The binder covers a largely hydrophobic surface on a bacterial transcriptional regulator of the XRE family. Isoleucine, leucine and phenylalanine side chains from the target's helices form this patch, which is bordered by charged residues and by loops with accessible backbone groups.

Target sequence: MITKEFGQRIKILRNGLGISQEKFALSIDMDRTYYASVESGKRNISIKNIEKIANGLGITLEELFKGL

Starting minibinder, 91 residues: SFLEKFLGKDNYEEVKRRFKVMMSVLEPEQAEKLKRYFSEEAGKELSEDELFEKVLEKFIKENPGRAKSFSEFLNDFLTFVVKLIEEIDNQ

Predicted complex (target, then binder):
Amino acid sequence: MITKEFGQRIKILRNGLGISQEKFALSIDMDRTYYASVESGKRNISIKNIEKIANGLGITLEELFKGL
Amino acid sequence: SFLEKFLGKDNYEEVKRRFKVMMSVLEPEQAEKLKRYFSEEAGKELSEDELFEKVLEKFIKENPGRAKSFSEFLNDFLTFVVKLIEEIDNQ
């Protein structure tokens, strides 16, 4: 449940940057299939990958989890 | 609690909510390592609320500086949790 809301927030933020899922995953050195699973809410995420996503989106952890 | 009085009720509940959300999206193995670390230190298995309070207490004690806003405080706390989990993972 919460992983789907988290994945949806990441997807919305990425779309706001205008970057494809594939290009974004590549830019943060993350496996495309792993990243897609995170956005779809199909998996939990490692702490290192949370950091990679926040850095790639150019936001703080506070901003990443806002509204969830 | 002391932490609730320190932060104010609304801020305390928001920090706790954000911590629980973060712990819920993490891989269960990493979340359990954090819980085990503090439970072993306490000599008992901690509830989610007890874990949150232990982690927040550690953050405040180790970071006595004062954030200029609640958003800055919350970000500093979440960053501390990330670094703490990484440290525990490397042990």

All structures and outcomes described here come from computational predictions of the complex, not from measurements.

In the starting model, binder helix 2 lies against target Ile2, Phe6, Phe65 and Leu68. The following loop and the start of helix 3 run along target Arg43 to Ile47, while helix 5 covers target Ile47, Glu51 and Thr60 to Glu62. Each design is made from, and compared with, the best one so far, called the parent. Mutations are always in the binder.

With Q30F, V82L and E86G, design 1 is predicted to bind about as well as its parent. Phe30 stays against target Ser46 and Ile47 but cannot make the glutamine's hydrogen bond to the Ile47 backbone. Leu82 additionally reaches target Ile50, and Gly86 removes a negative charge near target Glu51. Gains and losses may cancel, and the starting design remains the parent.

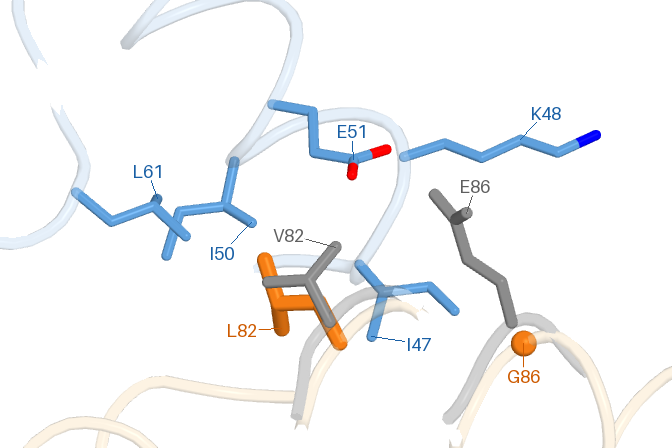
V82L and E86G beside target Ile47, Ile50, Glu51 and Leu61, with old side chains gray, new ones orange and target residues blue. The close-ups each come from a single predicted structure, whose polar contacts are dashed; a bond that most other predictions lack is treated as absent in the text.

In design 2, L74F, K83I and E86Y sharply lower predicted binding. Ile83 gives up the lysine's salt bridge to target Glu51, although Tyr86 hydrogen-bonds to that glutamate and rests on target Ile47 and Lys48. Phe74 touches target Glu62, as the leucine does. The lost charge pair or the added aromatic bulk could be responsible, and none of the mutations is kept.

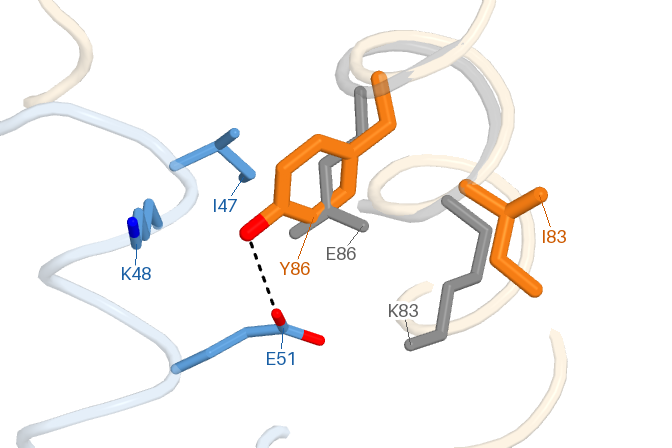
E86Y and K83I near target Ile47, Lys48 and Glu51.

Design 3 carries N75D and T79N, and the computed verdict is an improved binder. Asp75 preserves the asparagine's hydrogen bonds to the backbone of target Leu61 and Glu62. These residues begin a helix, where free backbone NH groups generally suit a carboxylate. Asn79 sits against target Leu61, which the threonine only grazes, while binder Val82 loses that contact. Either mutation could supply the gain, and both pass into the new parent.

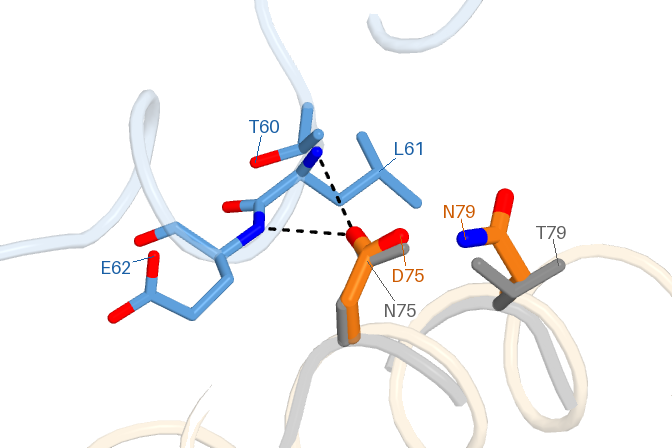
N75D and T79N with target Thr60, Leu61 and Glu62.

With R18N and L78K, design 4 is expected to bind far less avidly. Asn18 loses all of the arginine's contacts, including the salt bridge to target Glu62. Lys78 touches more of the target than the leucine does, but brings a charge against hydrophobic target Leu61 and Phe65, which is plausibly costly. The parent is retained.

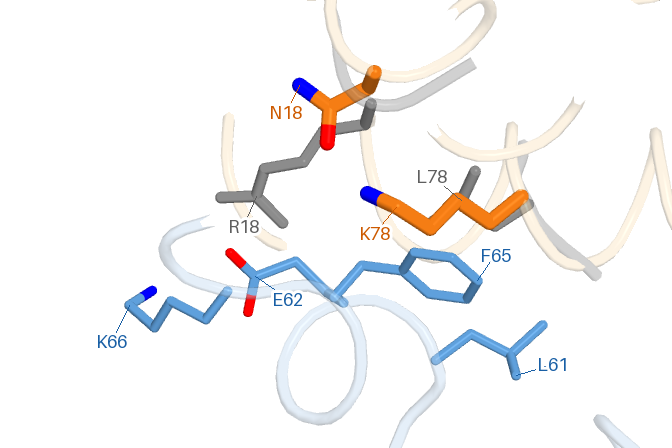
L78K and R18N near target Leu61, Glu62, Phe65 and Lys66.

In design 5, E27R and Q30N greatly reduce modelled binding. Arg27 keeps the main-chain hydrogen bond to target Ile45 but places a positive charge near target Arg43. The shorter Asn30 no longer reaches target Ser46 or bonds to the Ile47 backbone. Repulsion and lost reach may both contribute, and the pair is dropped.

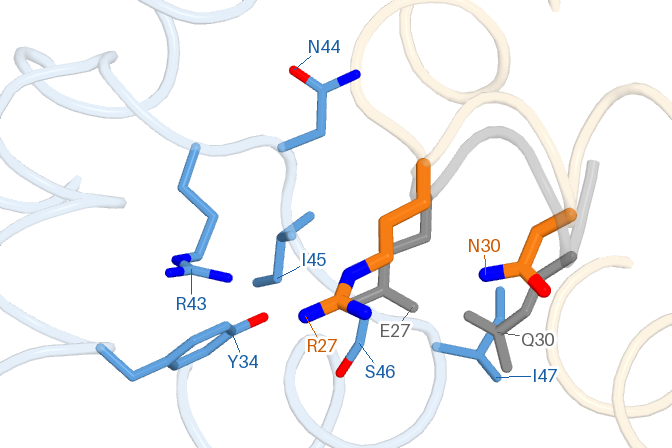
E27R and Q30N along target Arg43 to Ile47.

For design 6, with V25I and V82A, the prediction is an equivalent binder. Ile25 retains the valine's contacts and adds packing against target Ile45, whereas Ala82 keeps target Ile47 but leaves Glu51. Binder Val21 also parts from target Phe65. These modest hydrophobic changes seem tolerated together, but the parent does not change.

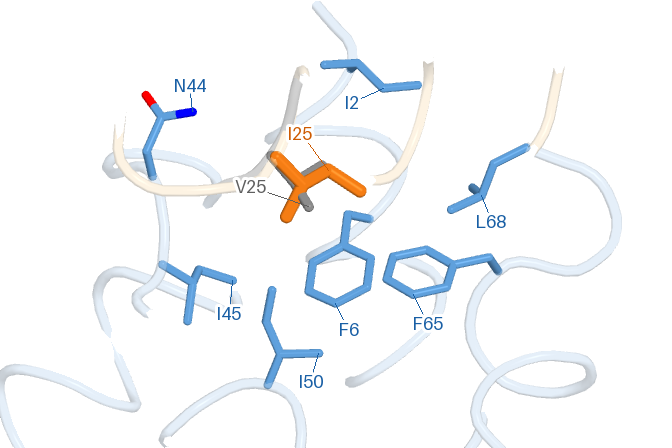
V25I among target Ile2, Phe6, Ile45 and Phe65.

With V21A and M22Q, design 7 is predicted to bind much more weakly. In the parent, both positions touch target Phe65, and Val21 also meets target Ile2 and Leu68. The variant cannot be placed reliably on the target, so its contacts are unknown. A polar glutamine may be a poor partner for the aromatic ring, and the design is set aside.

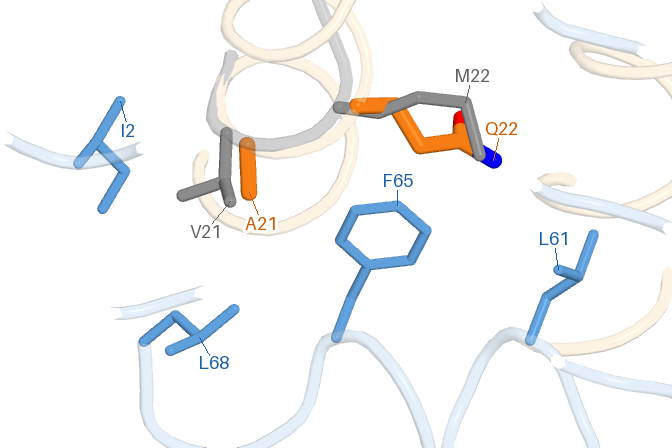
V21A and M22Q, overlaid on the parent's pose, with target Ile2, Leu61, Phe65 and Leu68.

In design 8, M22Q, V25M and E86I cut predicted binding steeply. The binding geometry is again uncertain. Ile86 would remove the like charge beside target Glu51, but Gln22 adds polarity near target Phe65, and Met25 may be too long for the valine's site at target Ile2 and Phe6. The parent stands.

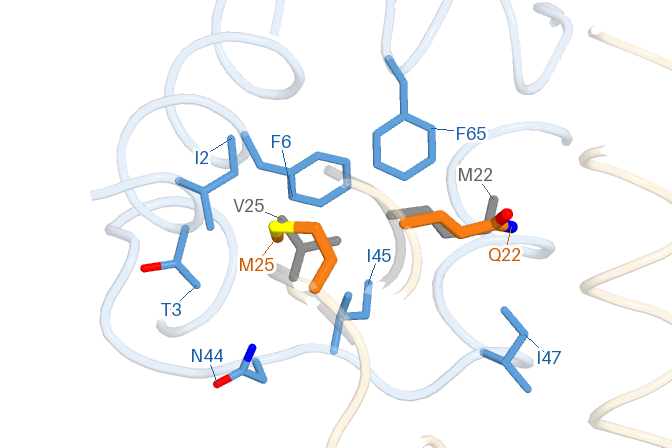
V25M and M22Q near target Ile2, Phe6, Ile45 and Phe65.

Design 9 combines L26R and L74Y, and is computed to be a severely impaired binder. In the parent, Leu26 lies on target Ser46 and Ile47, and Leu74 on target Glu62. No dependable arrangement emerges for the variant, so a mismatch between the charged Arg26 and target Ile47 is only a possibility. Neither mutation is kept.

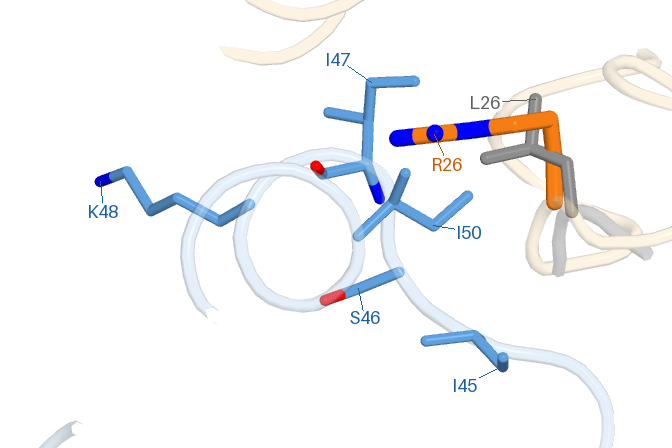
L26R, overlaid on the parent's pose, beside target Ser46, Ile47 and Ile50.

With V21L, L26F and K83Q, design 10 is expected to hold the target far less tightly. Leu21 loses target Phe65, Phe26 exchanges target Ser46 for Ile50, and Gln83 forfeits the salt bridge to target Glu51. The larger side chains may fit poorly, but their effect cannot be separated from that of the lost charge. The design is discarded.

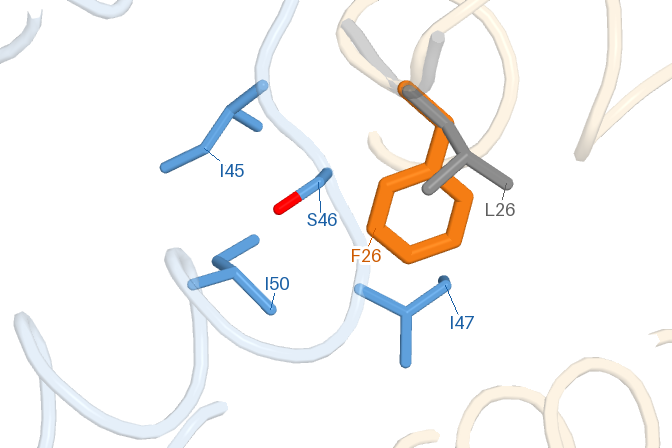
L26F with target Ile45, Ser46, Ile47 and Ile50.

In design 11, V25L, Q30W and E86F strongly lower computed binding. Leu25 adds target Thr3 and Phe86 meets target Ile47 and Lys48, but Trp30 lacks the hydrogen bond to the Ile47 backbone. Binder Arg18 and Val21 both lose target Phe65, suggesting that the added bulk disturbs the seating of helix 2. The parent is unchanged.

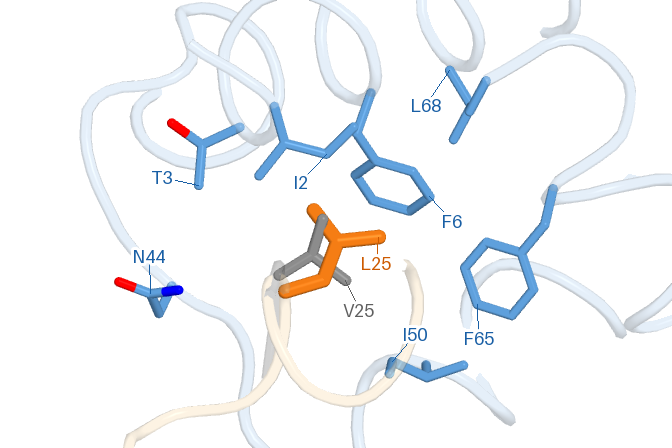
V25L among target Ile2, Thr3, Phe6 and Phe65.

Design 12 carries M22W, Q30F and S71D, and the predicted verdict is a much poorer binder. Trp22 still touches target Phe65, while Phe30 retains only its packing on target Ile47. Asp71 pairs with target Lys66 but sits near the like charge of Glu62, and binder Arg18 loses several contacts in this region. Crowding or repulsion may outweigh the new salt bridge, and nothing is carried forward.

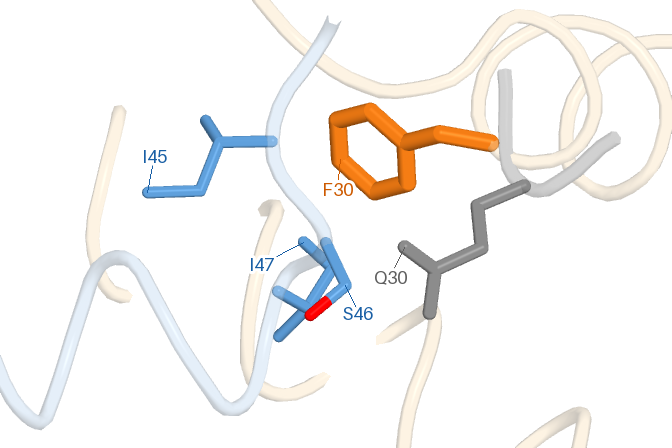
Q30F beside target Ile45, Ser46 and Ile47.

With R18L, V25I and N79Q, design 13 is modelled to bind much as before. Leu18 keeps target Phe65 but loses Glu62 and Lys66, Ile25 again adds packing on target Ile45, and Gln79 stays on target Leu61. The parent is retained, though the result suggests that the Arg18 salt bridge is dispensable.

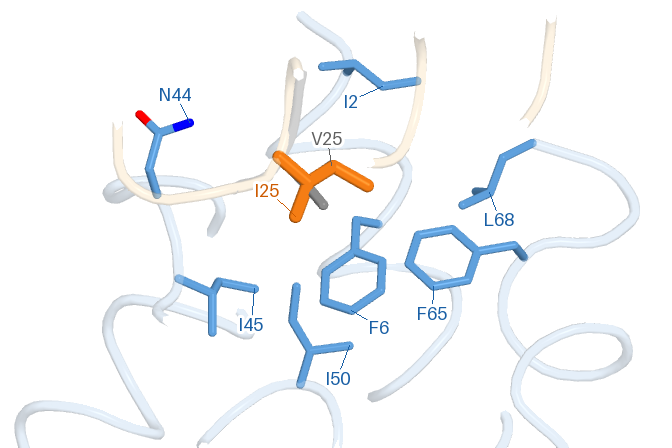
V25I with target Ile2, Phe6, Asn44, Ile45 and Phe65.

In design 14, L78N and I85W greatly weaken predicted binding. Asn78 only brushes target Leu61, where the leucine makes a hydrophobic contact, and binder Asn79 loses that residue too. Trp85 stays on target Ile47 without finding new partners. Poorer coverage of target Leu61 is a plausible cause, and both mutations are dropped.

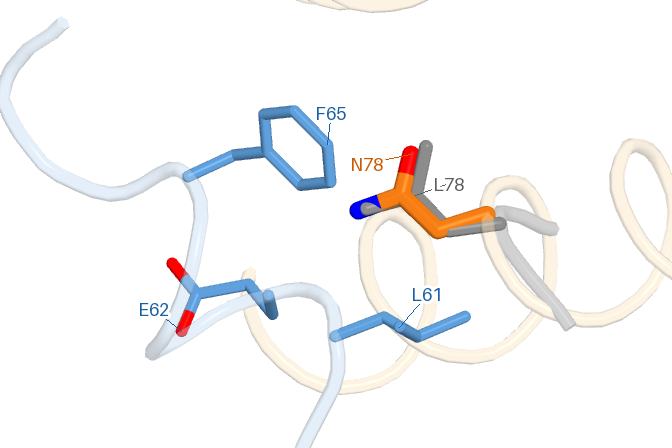
L78N near target Leu61, Glu62 and Phe65.

For design 15, with V25R and V82T, the computed verdict is a heavily impaired binder. The model yields no trustworthy placement. Judging from the parent, Arg25 would push a long, charged side chain among target Ile2, Phe6 and Phe65, and Thr82 would add a hydroxyl beside target Ile47. The parent stands.

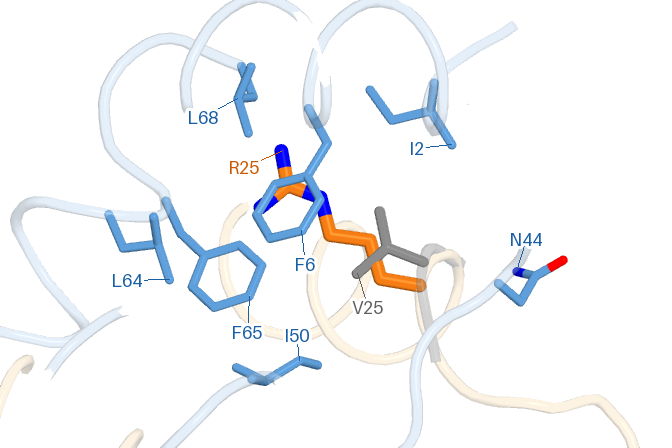
V25R, overlaid on the parent's pose, among target Ile2, Phe6 and Phe65.

With V21A, S24A and I85V, design 16 is predicted to bind more avidly. Ala24 keeps the backbone hydrogen bond to target Asn44 and adds a nonpolar contact with target Ile2, which may explain the gain. Ala21 only skims the valine's former partners, and Val85 remains on target Ile47. All three enter the new parent. That V21A is tolerated here points toward M22Q as the liability in design 7.

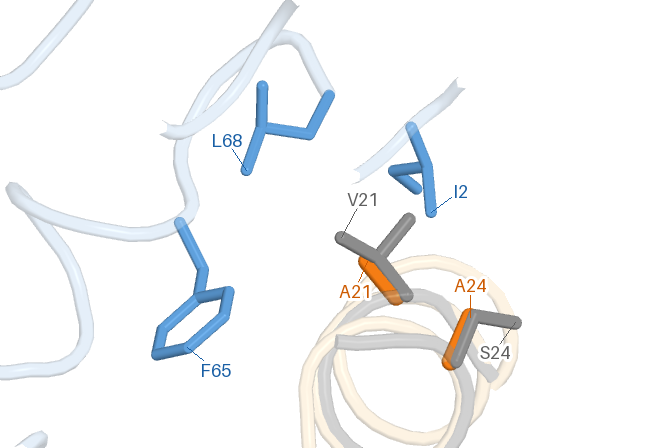
S24A and V21A beside target Ile2, Phe65 and Leu68.

In design 17, L26Y and Q30N sharply lower expected binding. Both parent residues lie against target Ser46 and Ile47, but the variant's position is too uncertain to assign contacts. Tyrosine may be too bulky for this loop site, and asparagine too short to reach the target backbone. Neither is kept.

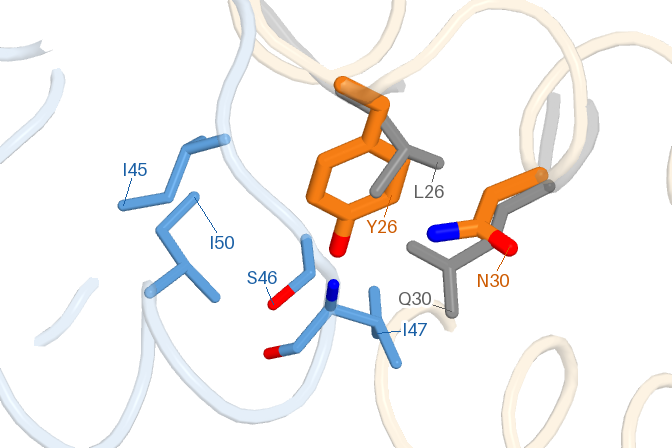
L26Y and Q30N near target Ile45, Ser46, Ile47 and Ile50.

Design 18 carries R18A, E48V and S71P, and the prediction is an improved binder. Ala18 gives up the salt bridge to target Glu62, while neighboring binder Arg17 gains hydrogen bonds to the backbone of target Gly67 and Leu68, the latter also seen in the starting model. Pro71, like the serine, scarcely meets target Glu62, and position 48 in binder helix 4 makes no consistent contact before or after. The Arg17 bonds may help, but the contacts do not reveal which mutation matters. All three are kept.

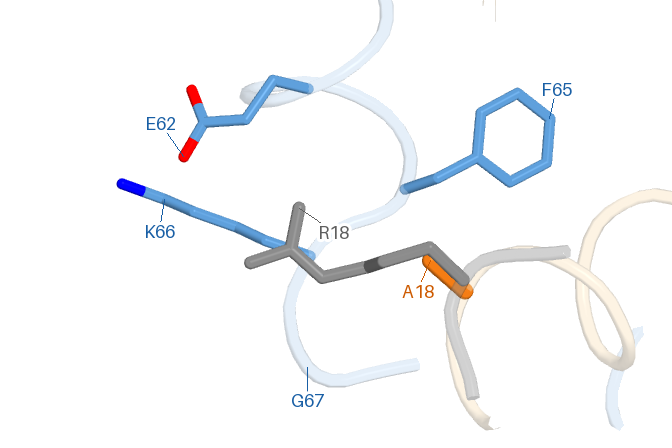
R18A with target Glu62, Phe65, Lys66 and Gly67.

Design 18 is the best overall, with a confidently modelled interface and far better predicted binding than the start. It contains R18A, V21A, S24A, E48V, S71P, N75D, T79N and I85V.

Final sequence: SFLEKFLGKDNYEEVKRAFKAMMAVLEPEQAEKLKRYFSEEAGKELSVDELFEKVLEKFIKENPGRAKSFPEFLDDFLNFVVKLVEEIDNQ

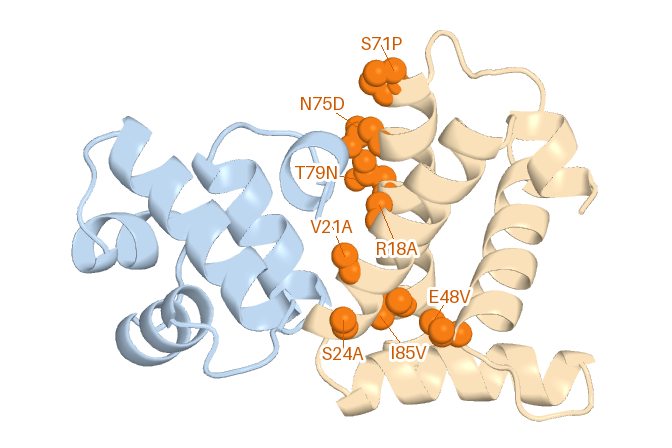
The final complex, with the target pale blue, the binder pale orange and side chains that differ from the start as orange spheres.

Because mutations come in groups, the preferences of single positions are inferences. The predictions favor compact nonpolar side chains against target Ile2, Phe6, Phe65 and Leu68: alanine at binder positions 21 and 24 and valine or isoleucine at 25, flanked by Met22. Along target Asn44 to Ile47, they favor keeping the backbone hydrogen bonds of binder residues 24 to 27, with leucine at 26, glutamate at 27 and glutamine at 30, although Phe30 is tolerated in one combination.

On binder helix 5, the predictions favor Asp75 and Asn79 at the start of the target's Leu61 helix, a hydrophobic Leu78, and aliphatic residues at 82 and 85 over target Ile47. Binder Arg17 holds the target's C-terminal backbone, whereas position 18 needs no charge. The predictions disfavor combinations that put polar or charged residues at binder positions 22, 25 or 78, leucine or methionine at 25, arginine at 26 or 27, or aromatic rings at 22, 26, 74 or 85, as well as those that replace Lys83 or shorten Gln30 to asparagine.